Biochemist: The target is a DUF559 domain-containing protein from Cellulomonadaceae.

Target sequence: MPVLAPEQVWVQLAAELDVGRLVVLGDALTCRKHPISAGTLLHAAATALPPGTRGRRRLLAALAEIRPGTDSPMETRLRLLLTGAGLPDPLVNHPVHAPDGRFLALPDLSYPAQRVAVEYDGDVHRTDRRTWRRDIARRQALESHGWRVITCTADDVLRHPDRPVAWVRAALERPSRMQ

Starting minibinder: MAEGMSEEEKAAIYDLLREAIPDGSEEELKRALVRIVIYYLRVKGPEMSEEEVFRYLDRLSEDELRIADEILSEMSGEEARNLRRLFEEWKRRR

In silico complex, binder last:
Amino acid sequence: MPVLAPEQVWVQLAAELDVGRLVVLGDALTCRKHPISAGTLLHAAATALPPGTRGRRRLLAALAEIRPGTDSPMETRLRLLLTGAGLPDPLVNHPVHAPDGRFLALPDLSYPAQRVAVEYDGDVHRTDRRTWRRDIARRQALESHGWRVITCTADDVLRHPDRPVAWVRAALERPSRMQ
Amino acid sequence: MAEGMSEEEKAAIYDLLREAIPDGSEEELKRALVRIVIYYLRVKGPEMSEEEVFRYLDRLSEDELRIADEILSEMSGEEARNLRRLFEEWKRRR
């Protein structure tokens, strides 16, 4: 067992990390597959600090932006790029279904009212044909139901953050054709 | 038994930090880790003998010690003064 609880690590790092990085860490601690903390535990740890404690304000700001159930830190970074640019808050890992109820996809981020899906793809050079074909089929399933799929790479998110912002803004401003 | 954060615990925290700040420099990651080490010593140090604290400090790398010195110099309050005193005493004994 670790000597320090994960939420206490998160609290202490508020002295070193900005709000965005605290959100990324908080999402990682509450990730979908192997969470080691919970939103309620992070909240309790932050609110237990006396008012005026260094970093308390940052922790409370981060709590407002943490979304449990993410699959990678880059998904969180992409979301924060979009919201930090003034775009609407997307849904995180929200399933998309066809009108008949059939499951279509689970995009990293989505704007269902505008039928925009935004995904992070860390592997630009796939060698696995099964994975590649599945990704193509998923994109085609969404697009056949009027969705736009925006795919962002690590280079887009880390080095050229204006690209994802511009792509999503343009997609949200140009409504898809109605079914 | 010697207490303190094990090398395994430090490694686990470092891995978690790499996920949270993948664009962070090696220095930024190490500074964040040392902040956690100092917090541990503040919380547990009063329960430890001076020799136990000194043995823990002996295990830190030169980079970790340099960063700890910087962070301690920025802190105020009784806990910080006590830890700084122990750190300076440890340096004199080496």

Structural biologist: All structures and binding outcomes here are computed, and none comes from an assay.

Biochemist: The first round puts lysine in place of binder Glu28, which forms a salt bridge with target Arg21, and valine in place of Ile36, which rests on target Val9 and Leu13. Does that affect binding at all?

Structural biologist: Yes, it greatly weakens predicted binding, and no reliable pose emerges. Lysine may repel Arg21, but the two swaps can't be separated here. The starting design remains our reference.

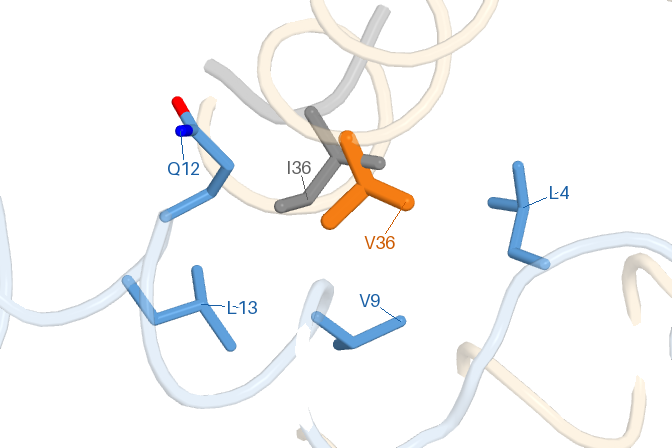
Valine in place of binder Ile36 near target Leu4, Val9, Gln12 and Leu13, with the old side chain gray, the new one orange and target residues blue. Throughout, dashed lines are the polar contacts of just the one model drawn; the discussion ignores those that don't recur across predictions.

Biochemist: Next comes glycine in place of Ala20, which touches target Leu25, and phenylalanine in place of Tyr39, which lies against target Leu4 and Gln12. Stronger or weaker than the reference?

Structural biologist: Much weaker, by prediction, with no dependable placement. Glycine can loosen a helix and phenylalanine lacks tyrosine's hydroxyl, so either could be responsible.

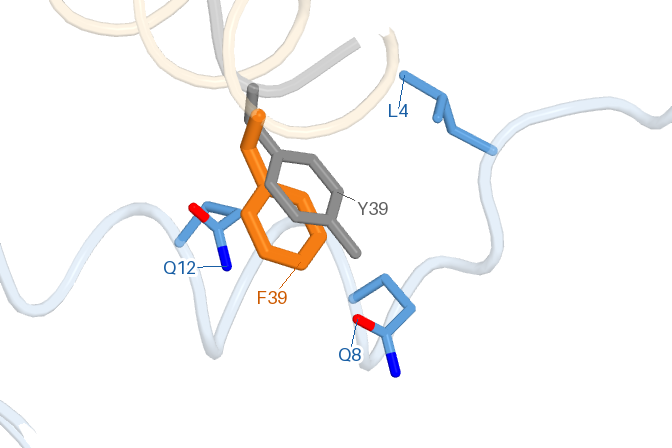
Phenylalanine in place of Tyr39, beside target Leu4, Gln8 and Gln12.

Biochemist: Take tyrosine in place of Glu19, which meets target Pro73 from the binder's first helix. Which way does affinity shift?

Structural biologist: Upward, in the prediction. Tyrosine keeps Pro73 and also reaches target Ala28. A broad ring probably suits these nonpolar neighbors better than a carboxylate does. This becomes the reference.

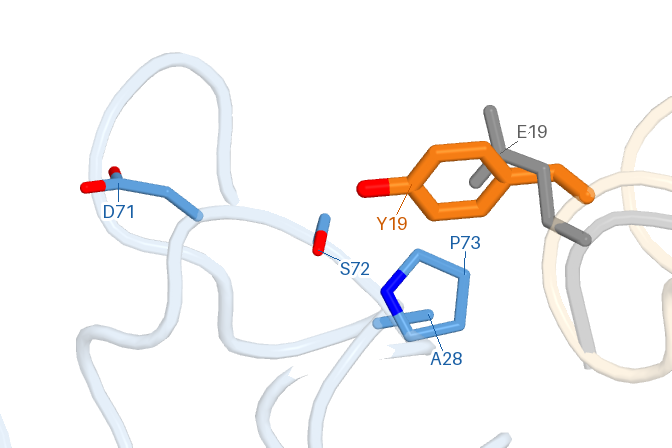
Tyrosine in place of Glu19, with target Ala28, Asp71, Ser72 and Pro73.

Biochemist: Now judge phenylalanine in place of Ala20, against target Leu25, with asparagine in place of Gly24, a loop residue grazing target Arg21. Does binding drop?

Structural biologist: Yes, predicted binding drops sharply. Phe20 meets target Ala28 instead, and Asn24 hydrogen-bonds to Arg21. However, binder Leu16 loses target Leu25, and binder Glu9 loses target Val3. The ring may be pushing the first helix out of position.

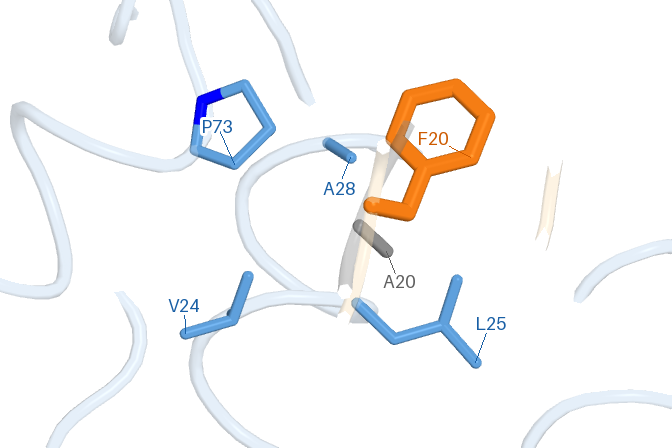
Phenylalanine in place of Ala20, among target Val24, Leu25, Ala28 and Pro73.

Biochemist: What happens to affinity with aspartate in place of Tyr19, which covers target Ala28 and Pro73, and glutamine in place of Ile21, which contacts target Leu17 and Arg21?

Structural biologist: Computed affinity falls steeply, and the complex has no convincing pose. Both swaps make a hydrophobic contact polar, which is a plausible cause, though their shares are unknown.

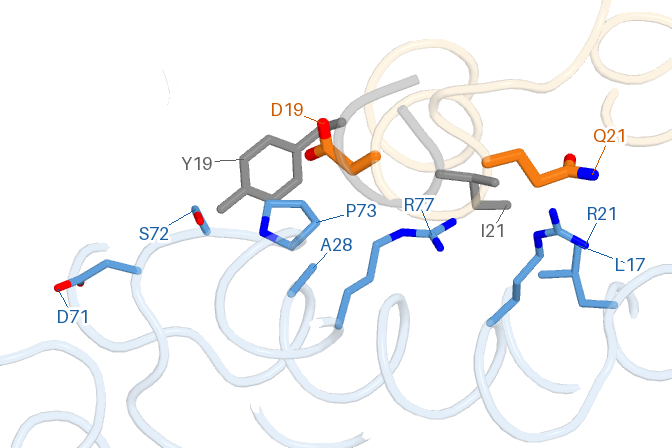
Aspartate in place of Tyr19 and glutamine in place of Ile21, with target Leu17, Arg21, Ala28, Pro73 and nearby residues.

Biochemist: Consider leucine in place of Gly24, at the edge of target Arg21, and valine in place of Ile36, on target Val9 and Leu13. Is that likely to be harmful?

Structural biologist: No, it is predicted to help, and both swaps enter the reference. Leu24 lies along Arg21, while Val36 keeps isoleucine's partners. Binder Leu17 gains target Leu25, although binder Asp23 loses its salt bridge to Arg21. Leucine may benefit from covering the hydrocarbon part of that arginine. Since valine is tolerated here, Lys28 looks the likelier problem in the first round.

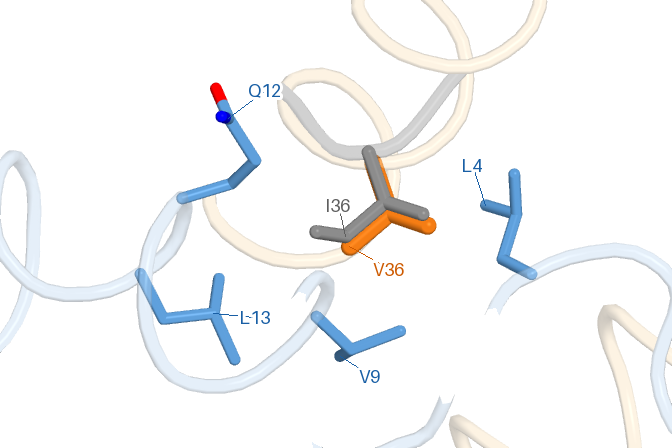
Valine in place of Ile36, facing target Leu4, Val9, Gln12 and Leu13.

Biochemist: Then valine in place of Ile21, which touches target Leu17 and Arg21, and phenylalanine in place of Leu24, also on Arg21. Any effect on binding?

Structural biologist: Yes, a large predicted weakening. Val21 retains only Arg21, while Phe24 takes up target Leu17 as well. Binder Leu17 loses target Leu13 and Leu25, and binder Tyr39 loses target Gln8. Moving bulk along the loop may unsettle the helices beside it.

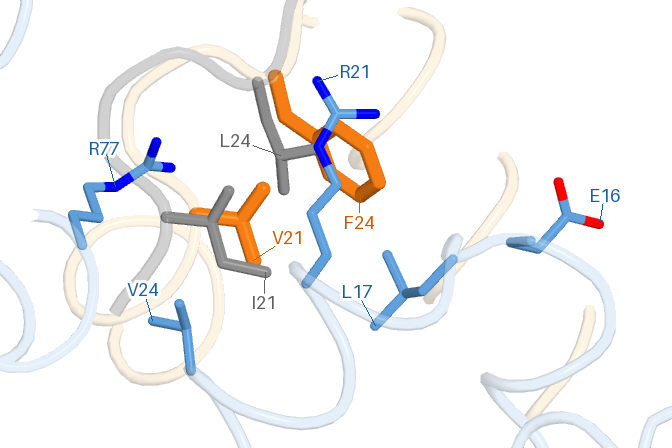
Valine in place of Ile21 and phenylalanine in place of Leu24, near target Glu16, Leu17, Arg21, Val24 and Arg77.

Biochemist: Binder Glu9 touches target Pro2 and Val3, hydrogen-bonding to the latter's backbone. Binder Arg35 lies on target Ala15 and forms a salt bridge with Glu16. With valine in place of Glu9 and lysine in place of Arg35, is the binder stronger or weaker?

Structural biologist: Weaker, as modelled. Lysine preserves the salt bridge and bonds to the backbone of target Gln12, but gives up arginine's packing. Valine only brushes Val3, and its side chain cannot hydrogen-bond. Either loss might matter.

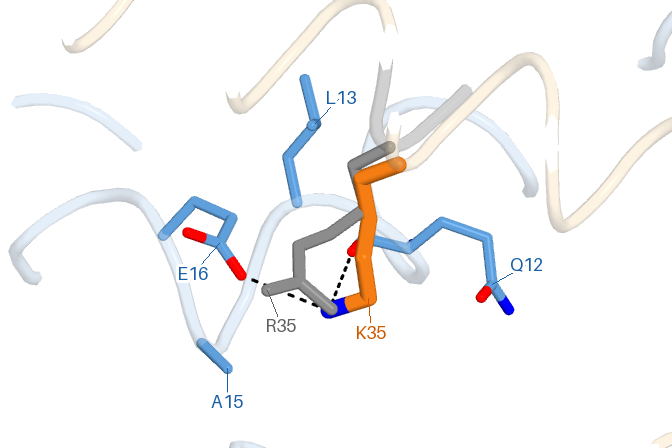
Lysine in place of Arg35, with target Gln12, Leu13, Ala15 and Glu16.

Biochemist: Predict the direction for glutamate in place of Ile21, on target Leu17 and Arg21, plus isoleucine in place of Arg35, the partner of target Glu16.

Structural biologist: Downward; expected affinity falls a long way, and no pose is trustworthy. One swap puts charge at a hydrophobic contact and the other removes an ion pair, so both are suspects.

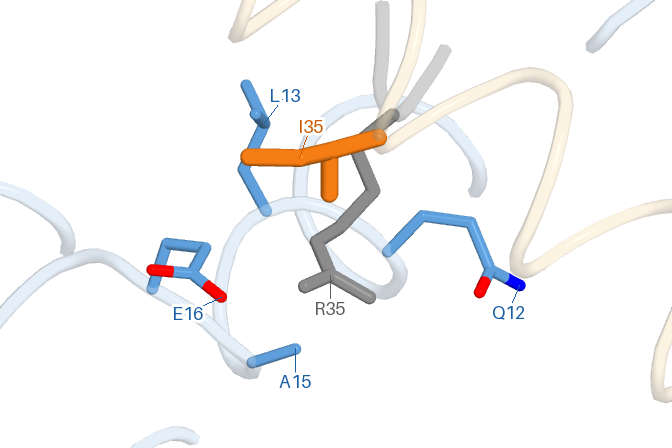
Isoleucine in place of Arg35, near target Gln12, Leu13, Ala15 and Glu16.

Biochemist: And phenylalanine in place of Arg35 alone, where arginine meets target Ala15 and Glu16? Does binding drop?

Structural biologist: Yes, heavily, according to the prediction. The ring touches both residues but cannot form the salt bridge. Binder Val36 also loses target Val9, and Tyr39 loses target Leu4 and its hydrogen bond to Gln8. Arginine's charge and flexible shape probably help seat this second helix.

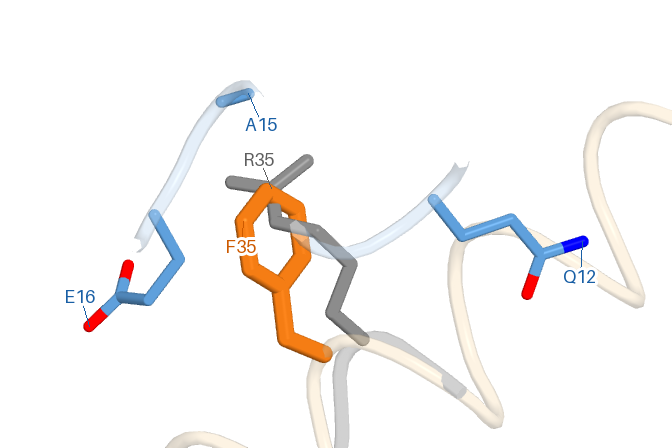
Phenylalanine in place of Arg35, beside target Gln12, Ala15 and Glu16.

Biochemist: Binder Leu17 contacts target Leu13 and Leu25, and Ala20 shares Leu25. What do isoleucine in place of Leu17 and arginine in place of Ala20 do to affinity?

Structural biologist: They reduce the predicted affinity. Ile17 keeps only Leu13. Arg20 spreads over target Leu25, Ala28 and Leu29, while binder Leu16 loses Leu25 and Leu29, and Tyr19 loses target Pro73. Arginine may be displacing useful neighbors, though its effect isn't isolated.

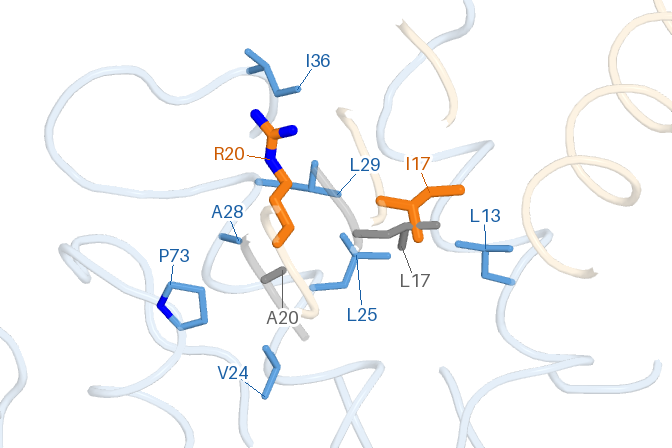
Arginine in place of Ala20 and isoleucine in place of binder Leu17, with target Leu13, Leu25, Ala28, Leu29 and surrounding residues.

Biochemist: Is tryptophan in place of Pro22 likely to hurt? That loop proline only skims target Met74 and Leu158.

Structural biologist: No, the prediction is about neutral. Tryptophan settles against Leu158, and binder Ile13 picks up target Val9. The contacts don't explain why this brings no benefit. The reference keeps proline.

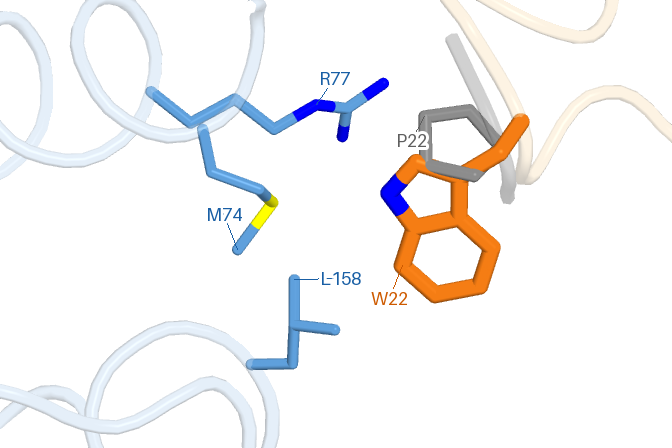
Tryptophan in place of Pro22, near target Met74, Arg77 and Leu158.

Biochemist: Now phenylalanine in place of Ile21, against target Leu17 and Arg21, and tyrosine in place of Lys44, which hardly reaches target Val3. Does binding change?

Structural biologist: Yes, it is predicted to strengthen, and both swaps are carried forward. Phe21 keeps isoleucine's partners and adds target Val24 and Leu25, while Tyr44 rests on target Pro2. The pose shifts: binder Ile13 and Leu16 gain target Val9, and Leu16 also gains Ala28, whereas binder Leu17 and Glu9 lose packing. Fuller hydrophobic coverage probably helps, but neither ring can take sole credit.

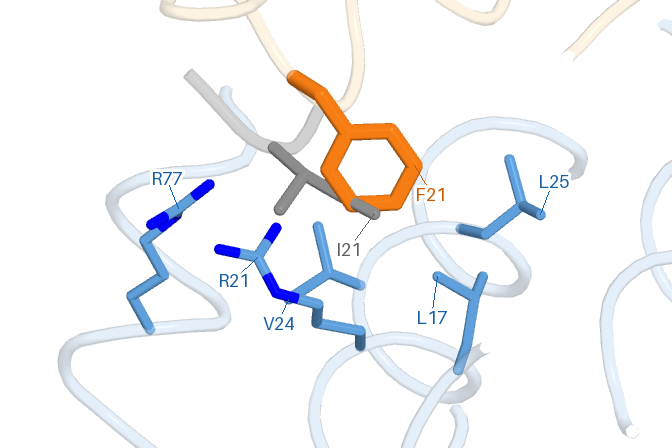
Phenylalanine in place of Ile21, among target Leu17, Arg21, Val24, Leu25 and Arg77.

Biochemist: Tyr19 now lies against target Ala28, Cys31 and Pro73 and hydrogen-bonds to the backbone of Asp71. Is asparagine in place of Tyr19 stronger or weaker than the reference?

Structural biologist: Far weaker in the model. Only the Pro73 contact survives. Asparagine seems too short and polar to span this patch, consistent with the poorer predictions for glutamate and the aspartate-containing variant.

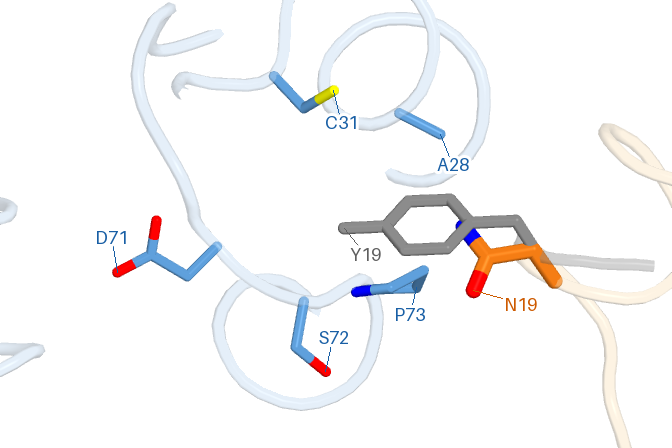
Asparagine in place of Tyr19, with target Ala28, Cys31, Asp71, Ser72 and Pro73.

Biochemist: Which way does affinity go with tyrosine in place of Phe21, which covers target Leu17, Arg21, Val24 and Leu25, and serine in place of Val37, which grazes target Leu4?

Structural biologist: Sharply downward, by prediction. Tyr21 hydrogen-bonds to Arg21's backbone and still touches Arg21 and Val24, but loses both leucines. Ser37 makes no lasting target contact. Binder Leu16 loses target Val9 and Ala28, and Tyr19 loses target Cys31. The added hydroxyl may redirect the ring, or serine may weaken the binder's own helix.

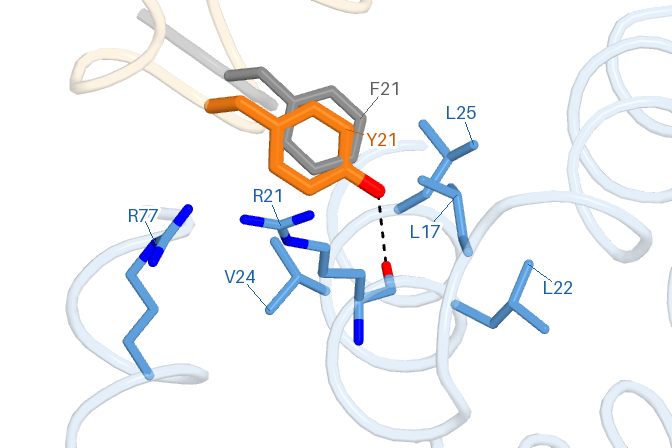
Tyrosine in place of Phe21, near target Leu17, Arg21, Leu22, Val24, Leu25 and Arg77.

Biochemist: Which design comes out best overall?

Structural biologist: The one carrying Tyr19, Phe21, Leu24, Val36 and Tyr44. It is predicted to bind far better than the start, with a confidently modelled interface.

Final sequence: MAEGMSEEEKAAIYDLLRYAFPDLSEEELKRALVRVVIYYLRVYGPEMSEEEVFRYLDRLSEDELRIADEILSEMSGEEARNLRRLFEEWKRRR

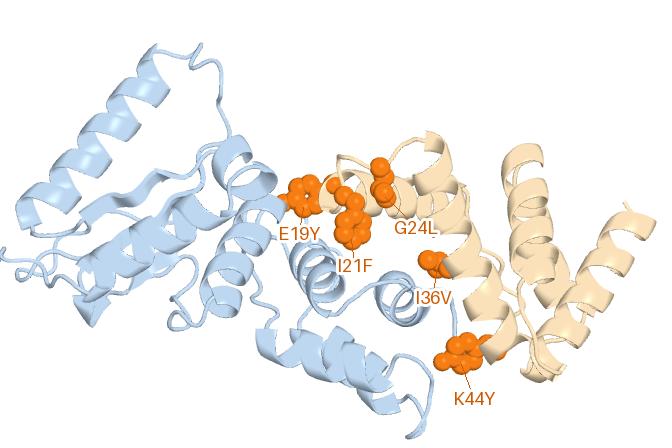
The final complex, with the target pale blue, the binder pale orange and side chains that differ from the start as orange spheres.

Biochemist: So what does this target want from a binder?

Structural biologist: The predictions favor broad hydrophobic coverage with well-placed hydrogen bonds. In the first helix, Ile13 and Leu16 meet target Val9, with Leu16 extending to Leu25, Ala28 and Leu29. Position 19 favors tyrosine, whose ring spans target Ala28 to Pro73 and which bonds to the Asp71 backbone. Alanine fares best at 20. In the loop, position 21 suits a nonpolar side chain large enough to reach target Leu17, Val24 and Leu25, with phenylalanine in the best design.

In the second helix, the predictions favor arginine at 35 beside target Glu16, although the final model shows packing there without the salt bridge. Val36 supplies an aliphatic contact to target Leu4, Val9 and Leu13. Tyr39 hydrogen-bonds to target Glu16, and Tyr40 to the backbone of Pro2 and Val3. Tyr44 and the third helix's Tyr56 also cover that end of the target.

The clearest things to avoid, as predicted, are short polar residues at 19 and phenylalanine at 35. Paired swaps also argue, less firmly, against polar or smaller residues at 21, glycine or bulk at 20, and a positive charge at 28 facing target Arg21.